# Fitting a minibinder to a Jannaschia lipocalin

The binder covers a surface made of one face of a helix, a neighbouring strand and the loops around them. This surface belongs to a lipocalin family protein from an uncultured Jannaschia species, and the binder is an 87-residue miniprotein. All structures and effects on binding here are computed, not measured.

Target sequence: MRALVLLVALTACTPSTPVQTFRDPAVTIASKADFDAARFAGRWHEIARLEGAVACPLLDAGMAGHRLRLAETCVDGRRRRVARLVGPGRLALSDGTELWVLWIDADGRTAILASPDGGIARILDRQPYVAEDRWRAALAVLEFNGFRTDALAVTSAAAGRIGDYPK

Starting binder sequence: MKKVKIYRSIEEPSEKGYAITKTEKLTKKERKFVIKELRKLIKRLKNPYLKRFIRLYIRLLENGVSGGSLILSPEDFEFEEIEEIEL

Predicted structure:
């Protein structure tokens, strides 16, 4: 009974955000410890995002000294934020967003951006489509970090093109 | 000299100190060999978080992802090498 009372009290103190249902908070989330901001620079295409999130088909990352400038083209407009690297693959954005790079494949072609609070999970690729092996790897990494991968929405540009990765 | 190295955090046998593997790109034969060796390693390990991490790496290799590091927080922790698979 006392343990249940403590759990209720801890639950009552937890921020009540509707998006927390997409990641199991009991699972430790991890970032890419050898993240290289300069190699992350360039253009990324959104392959998938959490359902309910605003679609942002393009992300352009650029180096600005020791920071990253993130310019996004979203269906509801353009968004520019500056990211400060506060740990390995851990970005503190100028709008207060905490964004972690969970994984980038060895060739730097496919990447995962996510938030520890479970409100953000995105699969990005250098192309507007993704190889099937990279897709399966990205899902496995998200699941490992506690995300519900059945909550992902594939972008219309990538729909039906997973596994279609010409040379 | 291709090598697959497995690390764990020294500071805590905790959920925060996931093992780090650094690897170069692997051929299909090399991936098959590494998967076999990783399955042997899992049988010897007691730490459930390290086992869970190695299972993720096996899944990546099975999906044809030939390399890359899944490095989970090395700068906040001291790490020790616990296994080296030489190809």
């Amino acid at each position: 009974m006392r343990a249940l009372v403590l759990l209720v009290a801890l639950t009552a103190c937890t921020p009540s955000t509707p998006v927390q249902t997409f990641r199991d908070p009991a699972v430790t989330i991890a970032s890419k410890a050898d993240f290289d901001a300069a190699r992350f620079a360039g253009r990324w295409h959104e392959i998938a995002r959490l359902e309910g999130a605003v679609a942002c088909p393009l992300l352009d990352a650029g180096m600005a000294g020791h920071r990253l400038r993130l310019a996004e083209t979203c269906v509801d407009g353009r968004r520019r934020r500056v990211a400060r690297l506060v740990g390995p693959g851990r970005l503190a954005l100028s709008d207060g967003t905490e964004l972690w790079v969970l994984w980038i494949d060895a060739d730097g072609r496919t990447a995962i951006l996510a938030s520890p609070d479970g409100g953000i999970a995105r699969i990005l690729d250098r192309q507007p489509y993704v190889a099937e092996d990279r897709w399966r790897a990205a899902l496995a990494v998200l699941e490992f970090n506690g995300f519900r991968t059945d909550a992902l929405a594939v972008t219309s540009a990538a729909a039906g093109r997973i596994g279609d990765y010409p040379k | 000299m291709k090598k697959v190295k497995i690390y764990r955090s020294i500071e805590e046998p905790s959920e925060k100190g996931y093992a780090i593997t650094k690897t170069e790109k692997l051929t299909k034969k090399e991936r098959k060999f590494v998967i076999k060796e990783l399955r042997k390693l899992i049988k010897r390990l007691k730490n459930p978080y390290l086992k869970r991490f190695i299972r993720l790496y096996i899944r990546l290799l099975e999906n044809g992802v030939s390399g890359g590091s899944l490095i989970l927080s090395p700068e906040d922790f001291e790490f020790e090498e616990i296994e080296e698979i030489e190809l």

Each candidate is made from the reference, the best design so far, and compared with it. All mutations are in the binder.

## The target's helix and neighbouring strand

What does L56I do to a leucine in the binder's second helix that rests against target A140, V141 and F144?

It is predicted to weaken binding greatly. I56 keeps only F144, binder S69 loses its backbone hydrogen bond to target K32, and binder K25 comes near the like-charged target R134. Isoleucine branches close to the backbone, so it probably cannot spread across this hydrophobic patch as leucine does.

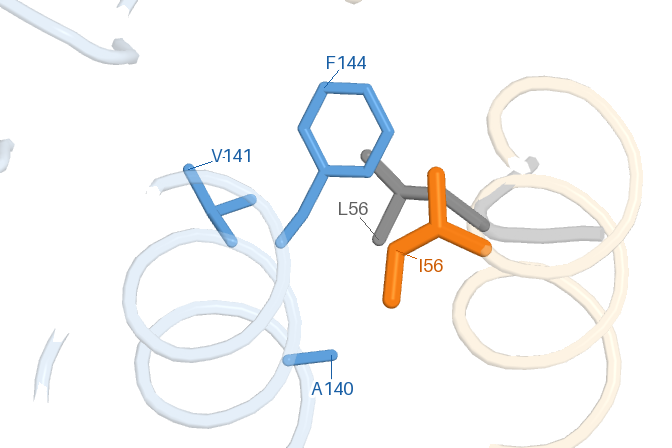
L56I beside target A140, V141 and F144, with the old side chain gray, the new one orange and target residues blue. Only one of the repeated predictions is pictured each time, with dashes for its possible hydrogen bonds; the text goes by what most predictions agree on, which may be fewer bonds.

Binder L72, in the third strand, lies against target A30 and F144. How does L72N fare?

Predicted binding stays about the same, and the leucine remains. N72 only brushes target I29, A30, S31, A33 and R90, which suggests that the leucine's packing is dispensable in this design.

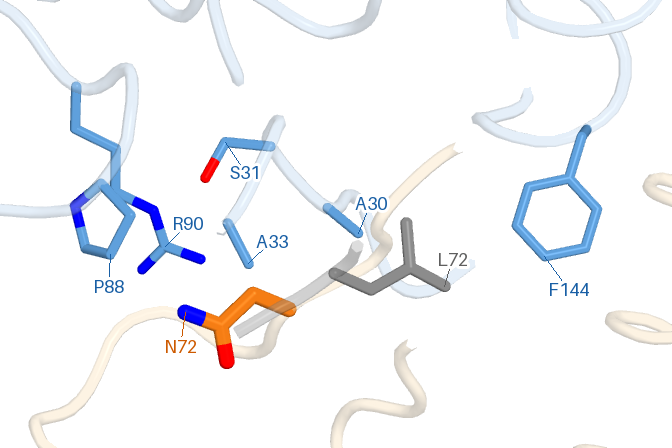
L72N with target A30, S31, A33, P88, R90 and F144.

What happens when N63L and G67P together replace a helix residue leaning on target R136 and a loop residue grazing target A106?

The pair is predicted to strengthen binding and becomes part of the reference. The binder shifts: L63 meets target R136 and A137, and the P67 backbone hydrogen-bonds to target W103. Binder S66 and I71 form backbone hydrogen bonds with target A106 and S31 respectively, while binder R59 loses its salt bridge to target E143. Leucine may add nonpolar contact and proline may stiffen the loop, but their shares of the gain cannot be separated here.

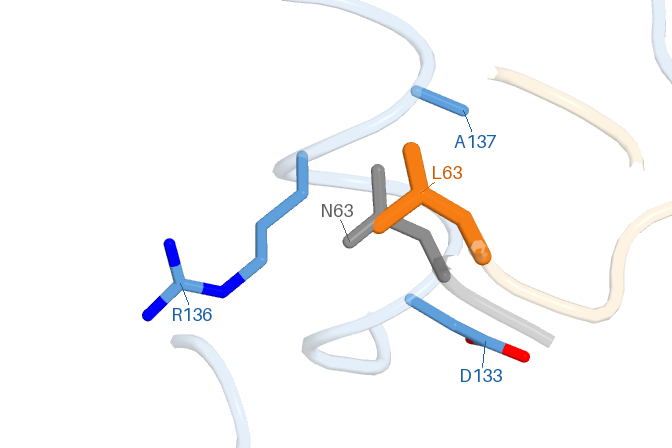
N63L with target D133, R136 and A137.

Binder I71 now sits against target S31, A33 and P88. What follows from shortening it with I71V?

The mutation is predicted to leave binding essentially unchanged and is not kept. V71 settles against target A33 and D34, and its backbone hydrogen bond moves from target S31 to A33. Both side chains suit strands, and the new contacts may offset those lost.

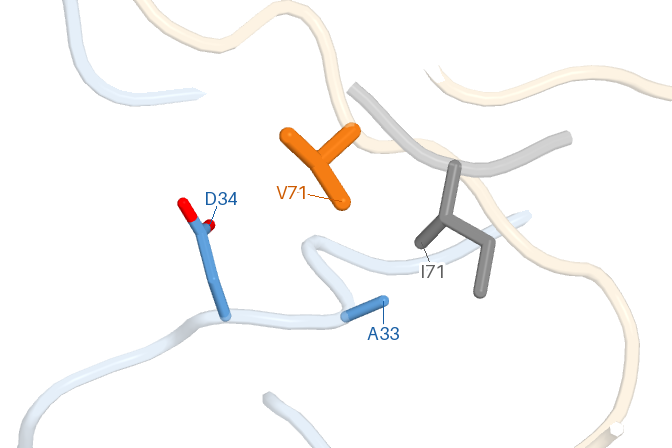
I71V near target A33 and D34, with the old binder superimposed on the new pose.

Binder R52 lies against target F144 and hydrogen-bonds to its backbone, while binder L70 lightly touches target S31, K32, A33, L102 and W103. What do R52L and L70E do together?

They are predicted to weaken binding, so the reference stands. E70 forms a salt bridge with target K32, but L52 hardly reaches F144, and binder P67 and I71 lose their backbone hydrogen bonds to target W103 and S31. These losses plausibly outweigh the new charge pair, though neither mutation can be blamed alone.

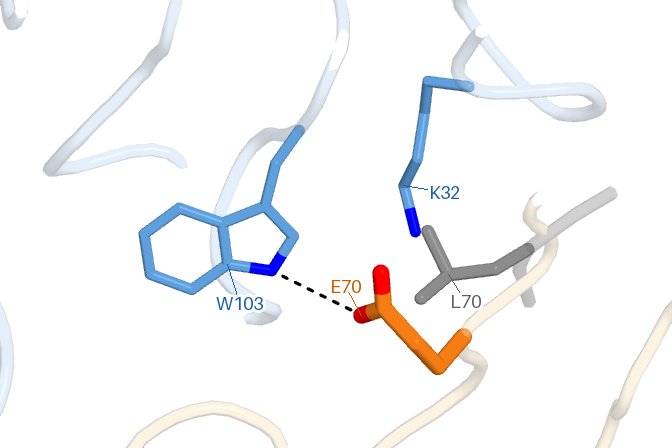
L70E near target K32 and W103, with the old binder superimposed on the new pose.

## Along the binder's second helix

How does L63H play out where the leucine covers target R136 and A137?

Predicted binding weakens sharply, and the leucine stays. H63 touches the same residues, and binder R59 regains its salt bridge to target E143, while binder I71 leaves target P88. The contacts alone do not explain so large a drop; a rigid, polar ring may fit poorly against the small, nonpolar A137.

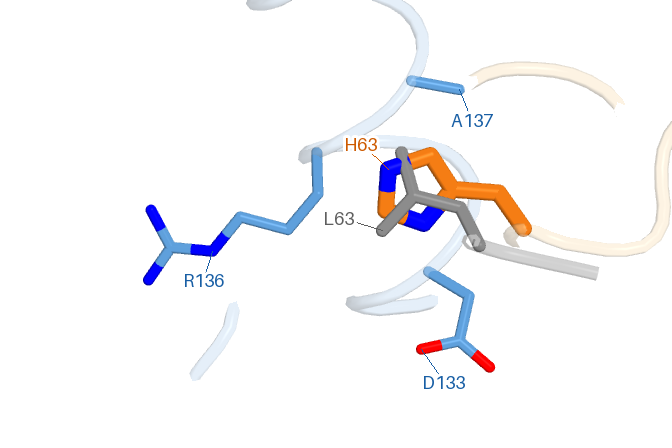
L63H with target D133, R136 and A137.

And what does L63R do at that same contact with target R136 and A137?

This mutation is also predicted to weaken binding, though less severely, and is set aside. R63 keeps only R136, and binder I71 and L72 come away from target P88 and T28. Arginine's flexible stem may partly imitate leucine, but its positive tip is probably unwelcome beside another arginine.

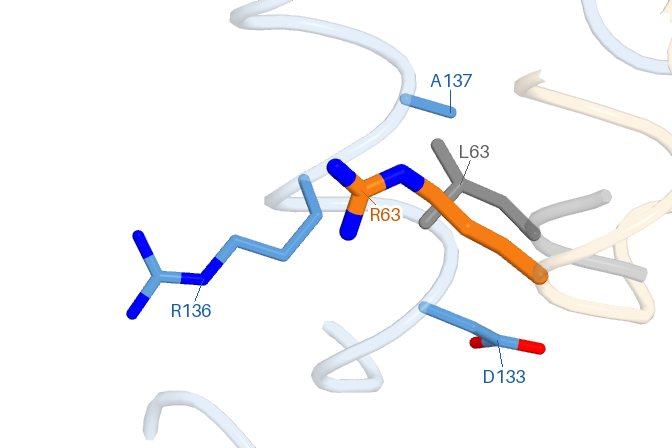
L63R with target D133, R136 and A137.

What comes of L56F, which puts an aromatic ring where leucine meets target A140, V141 and F144?

It is predicted to strengthen binding, and this candidate becomes the reference. F56 keeps the same partners. Elsewhere, binder S66 gives up target A106 and takes over from P67 in hydrogen-bonding to target W103, and the binder's S69 backbone bonds to target D34. Together with L56I, this suggests that shape matters as well as hydrophobicity: the broad ring probably covers the patch more fully than leucine, and isoleucine less.

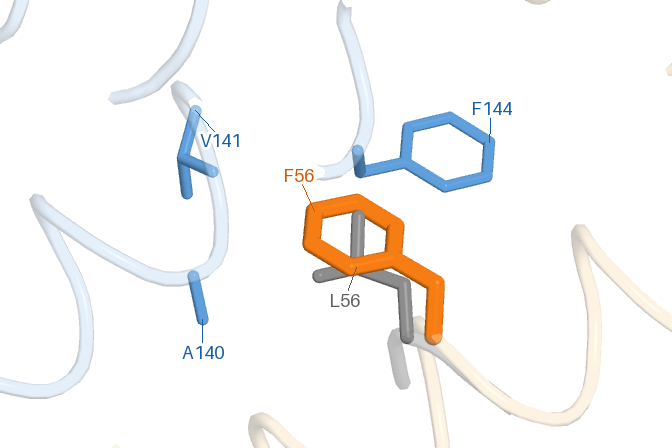
L56F with target A140, V141 and F144.

## The binder's third strand and the surrounding positions

Just past the third strand, binder P74 skims target T28, R90 and W100. What is the effect of P74D?

Binding is predicted to strengthen, and the reference takes on this mutation. D74 makes only faint contact with target R90 and W100, so the contacts offer no clear explanation. Longer-range attraction to the positive R90 or a less constrained backbone could contribute.

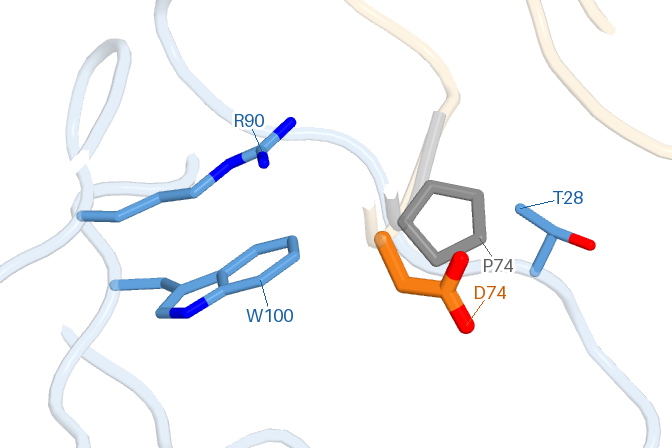
P74D with target T28, R90 and W100.

What if E12P, in a loop with no lasting target contact, accompanies I71V, where isoleucine touches target A33 and P88?

The prediction is for little change in binding, and neither is retained. P12 remains clear of the target, and V71 preserves both the packing and the backbone hydrogen bond to target S31. Binder K16 loses contact with target T28 at no evident cost.

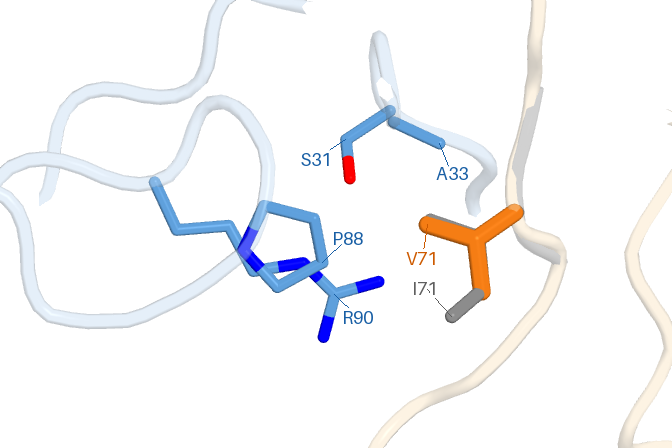
I71V with target S31, A33, P88 and R90.

Binder R59 now only grazes target A140. What does R59K do?

Predicted binding holds level, so the arginine stays. K59 sits more closely against A140 with the same positive charge, apparently too small a difference to matter.

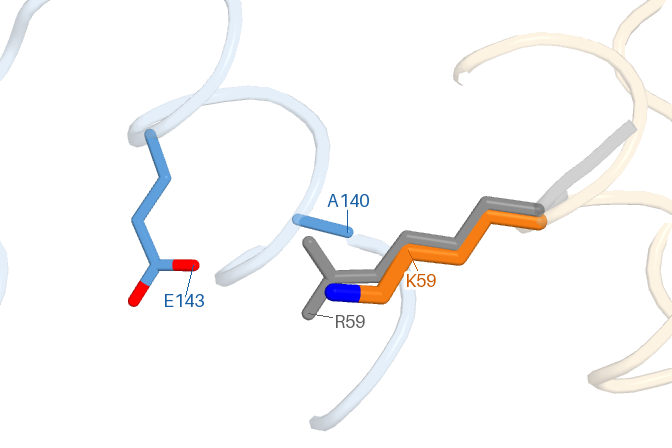
R59K with target A140 and E143.

How does V4I fare in the binder's first strand, where valine makes no consistent target contact?

It has no appreciable effect on predicted binding and is not adopted. I4 also stays off the target, so its extra carbon presumably adds nothing to the interface.

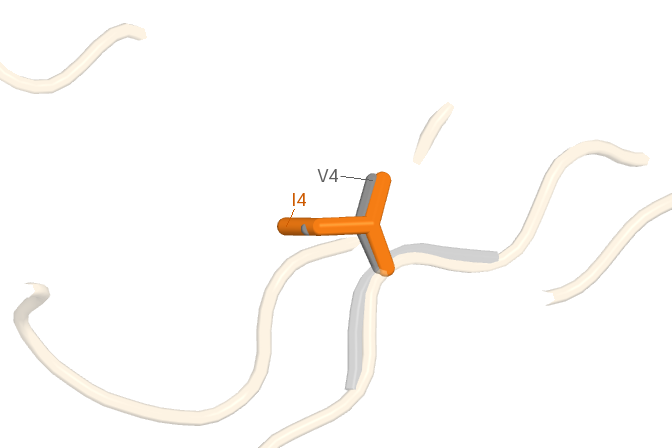
V4I, with no target residue near enough to show.

Binder A19 has no lasting target contact, while binder I71 rests on target A33 and P88. What results from combining A19M and I71V?

Binding is predicted to stay much the same, and the reference is unchanged. M19 just reaches target A33, probably too lightly to help, and V71 reproduces the isoleucine's contacts.

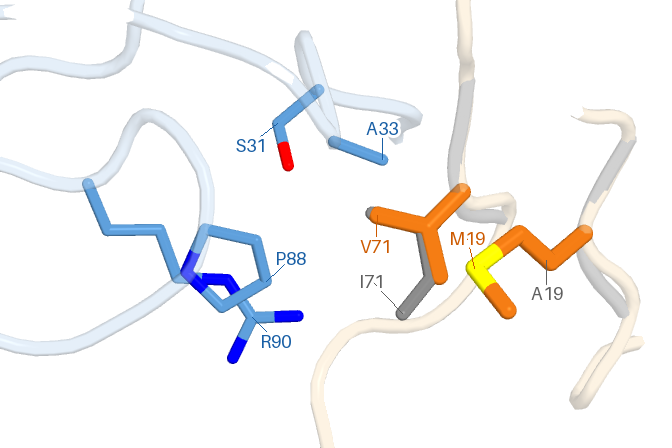
I71V and A19M with target S31, A33, P88 and R90.

Binder Y18 touches target T28 in the starting design but has no persistent contact in the reference. What does Y18F do?

Removing the hydroxyl leaves predicted binding about where it is, and the tyrosine stays. F18 does not engage the target either, which likely explains the indifference.

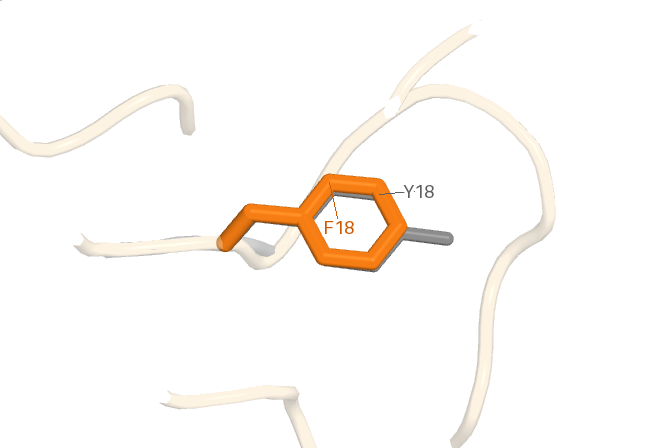
Y18F, with no target residue near enough to show.

What about Y49E, at a second-helix position with no stable target contact, paired with I71V at the contact with target A33 and P88?

The pair is predicted to be roughly neutral for binding and is not carried forward. E49 brushes target T28 while binder K16 loses its contact there. V71 again keeps the packing and the bond to target S31, suggesting that isoleucine's extra carbon is unnecessary.

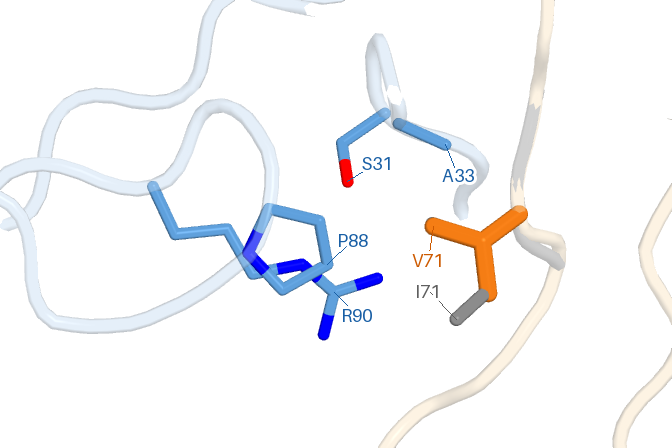
I71V beside target S31, A33, P88 and R90.

In the binder's first helix, R44 makes no regular contact with the target. How does R44K turn out?

No real change in binding is predicted, and the arginine remains. K44 keeps the charge and likewise stays off the interface, so the target probably senses little difference.

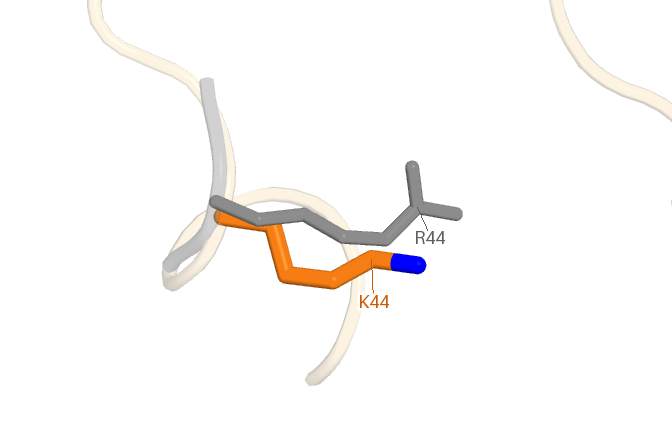
R44K, with no target residue near enough to show.

## The whole interface

The best design carries L56F, N63L, G67P and P74D. It is predicted to bind far more strongly than the starting design, and its interface is modelled with confidence.

Final binder sequence: MKKVKIYRSIEEPSEKGYAITKTEKLTKKERKFVIKELRKLIKRLKNPYLKRFIRFYIRLLELGVSPGSLILSDEDFEFEEIEEIEL

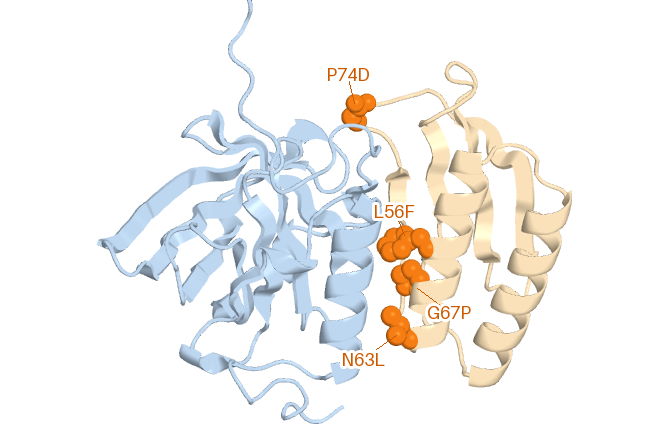
The final complex, with the target pale blue, the binder pale orange and side chains that differ from the start as orange spheres.

What does this target want from a binder?

The predictions favor a hydrophobic stripe laid along the target's helix. Binder F53, F56 and L60 cover target F144, V141 and A137, binder L63 meets target R136 and A137, and binder R52 hydrogen-bonds to the F144 backbone. Of the side chains tried, phenylalanine does best at position 56 and leucine at 63, the latter gained alongside proline at 67.

Next to the helix, the models favor backbone pairing, with binder S69, I71 and S73 bonded to target A33, S31 and I29. Side chains seem more forgiving here: position 71 accepts isoleucine or valine, and 72 tolerates asparagine in the starting design. Aspartate is preferred to proline at 74, near target R90, while the mutations tried away from the interface make little difference.

The predictions argue against isoleucine at binder position 56, histidine or arginine at 63, and the combination of R52L with L70E, whose new salt bridge comes with lost packing and hydrogen bonds.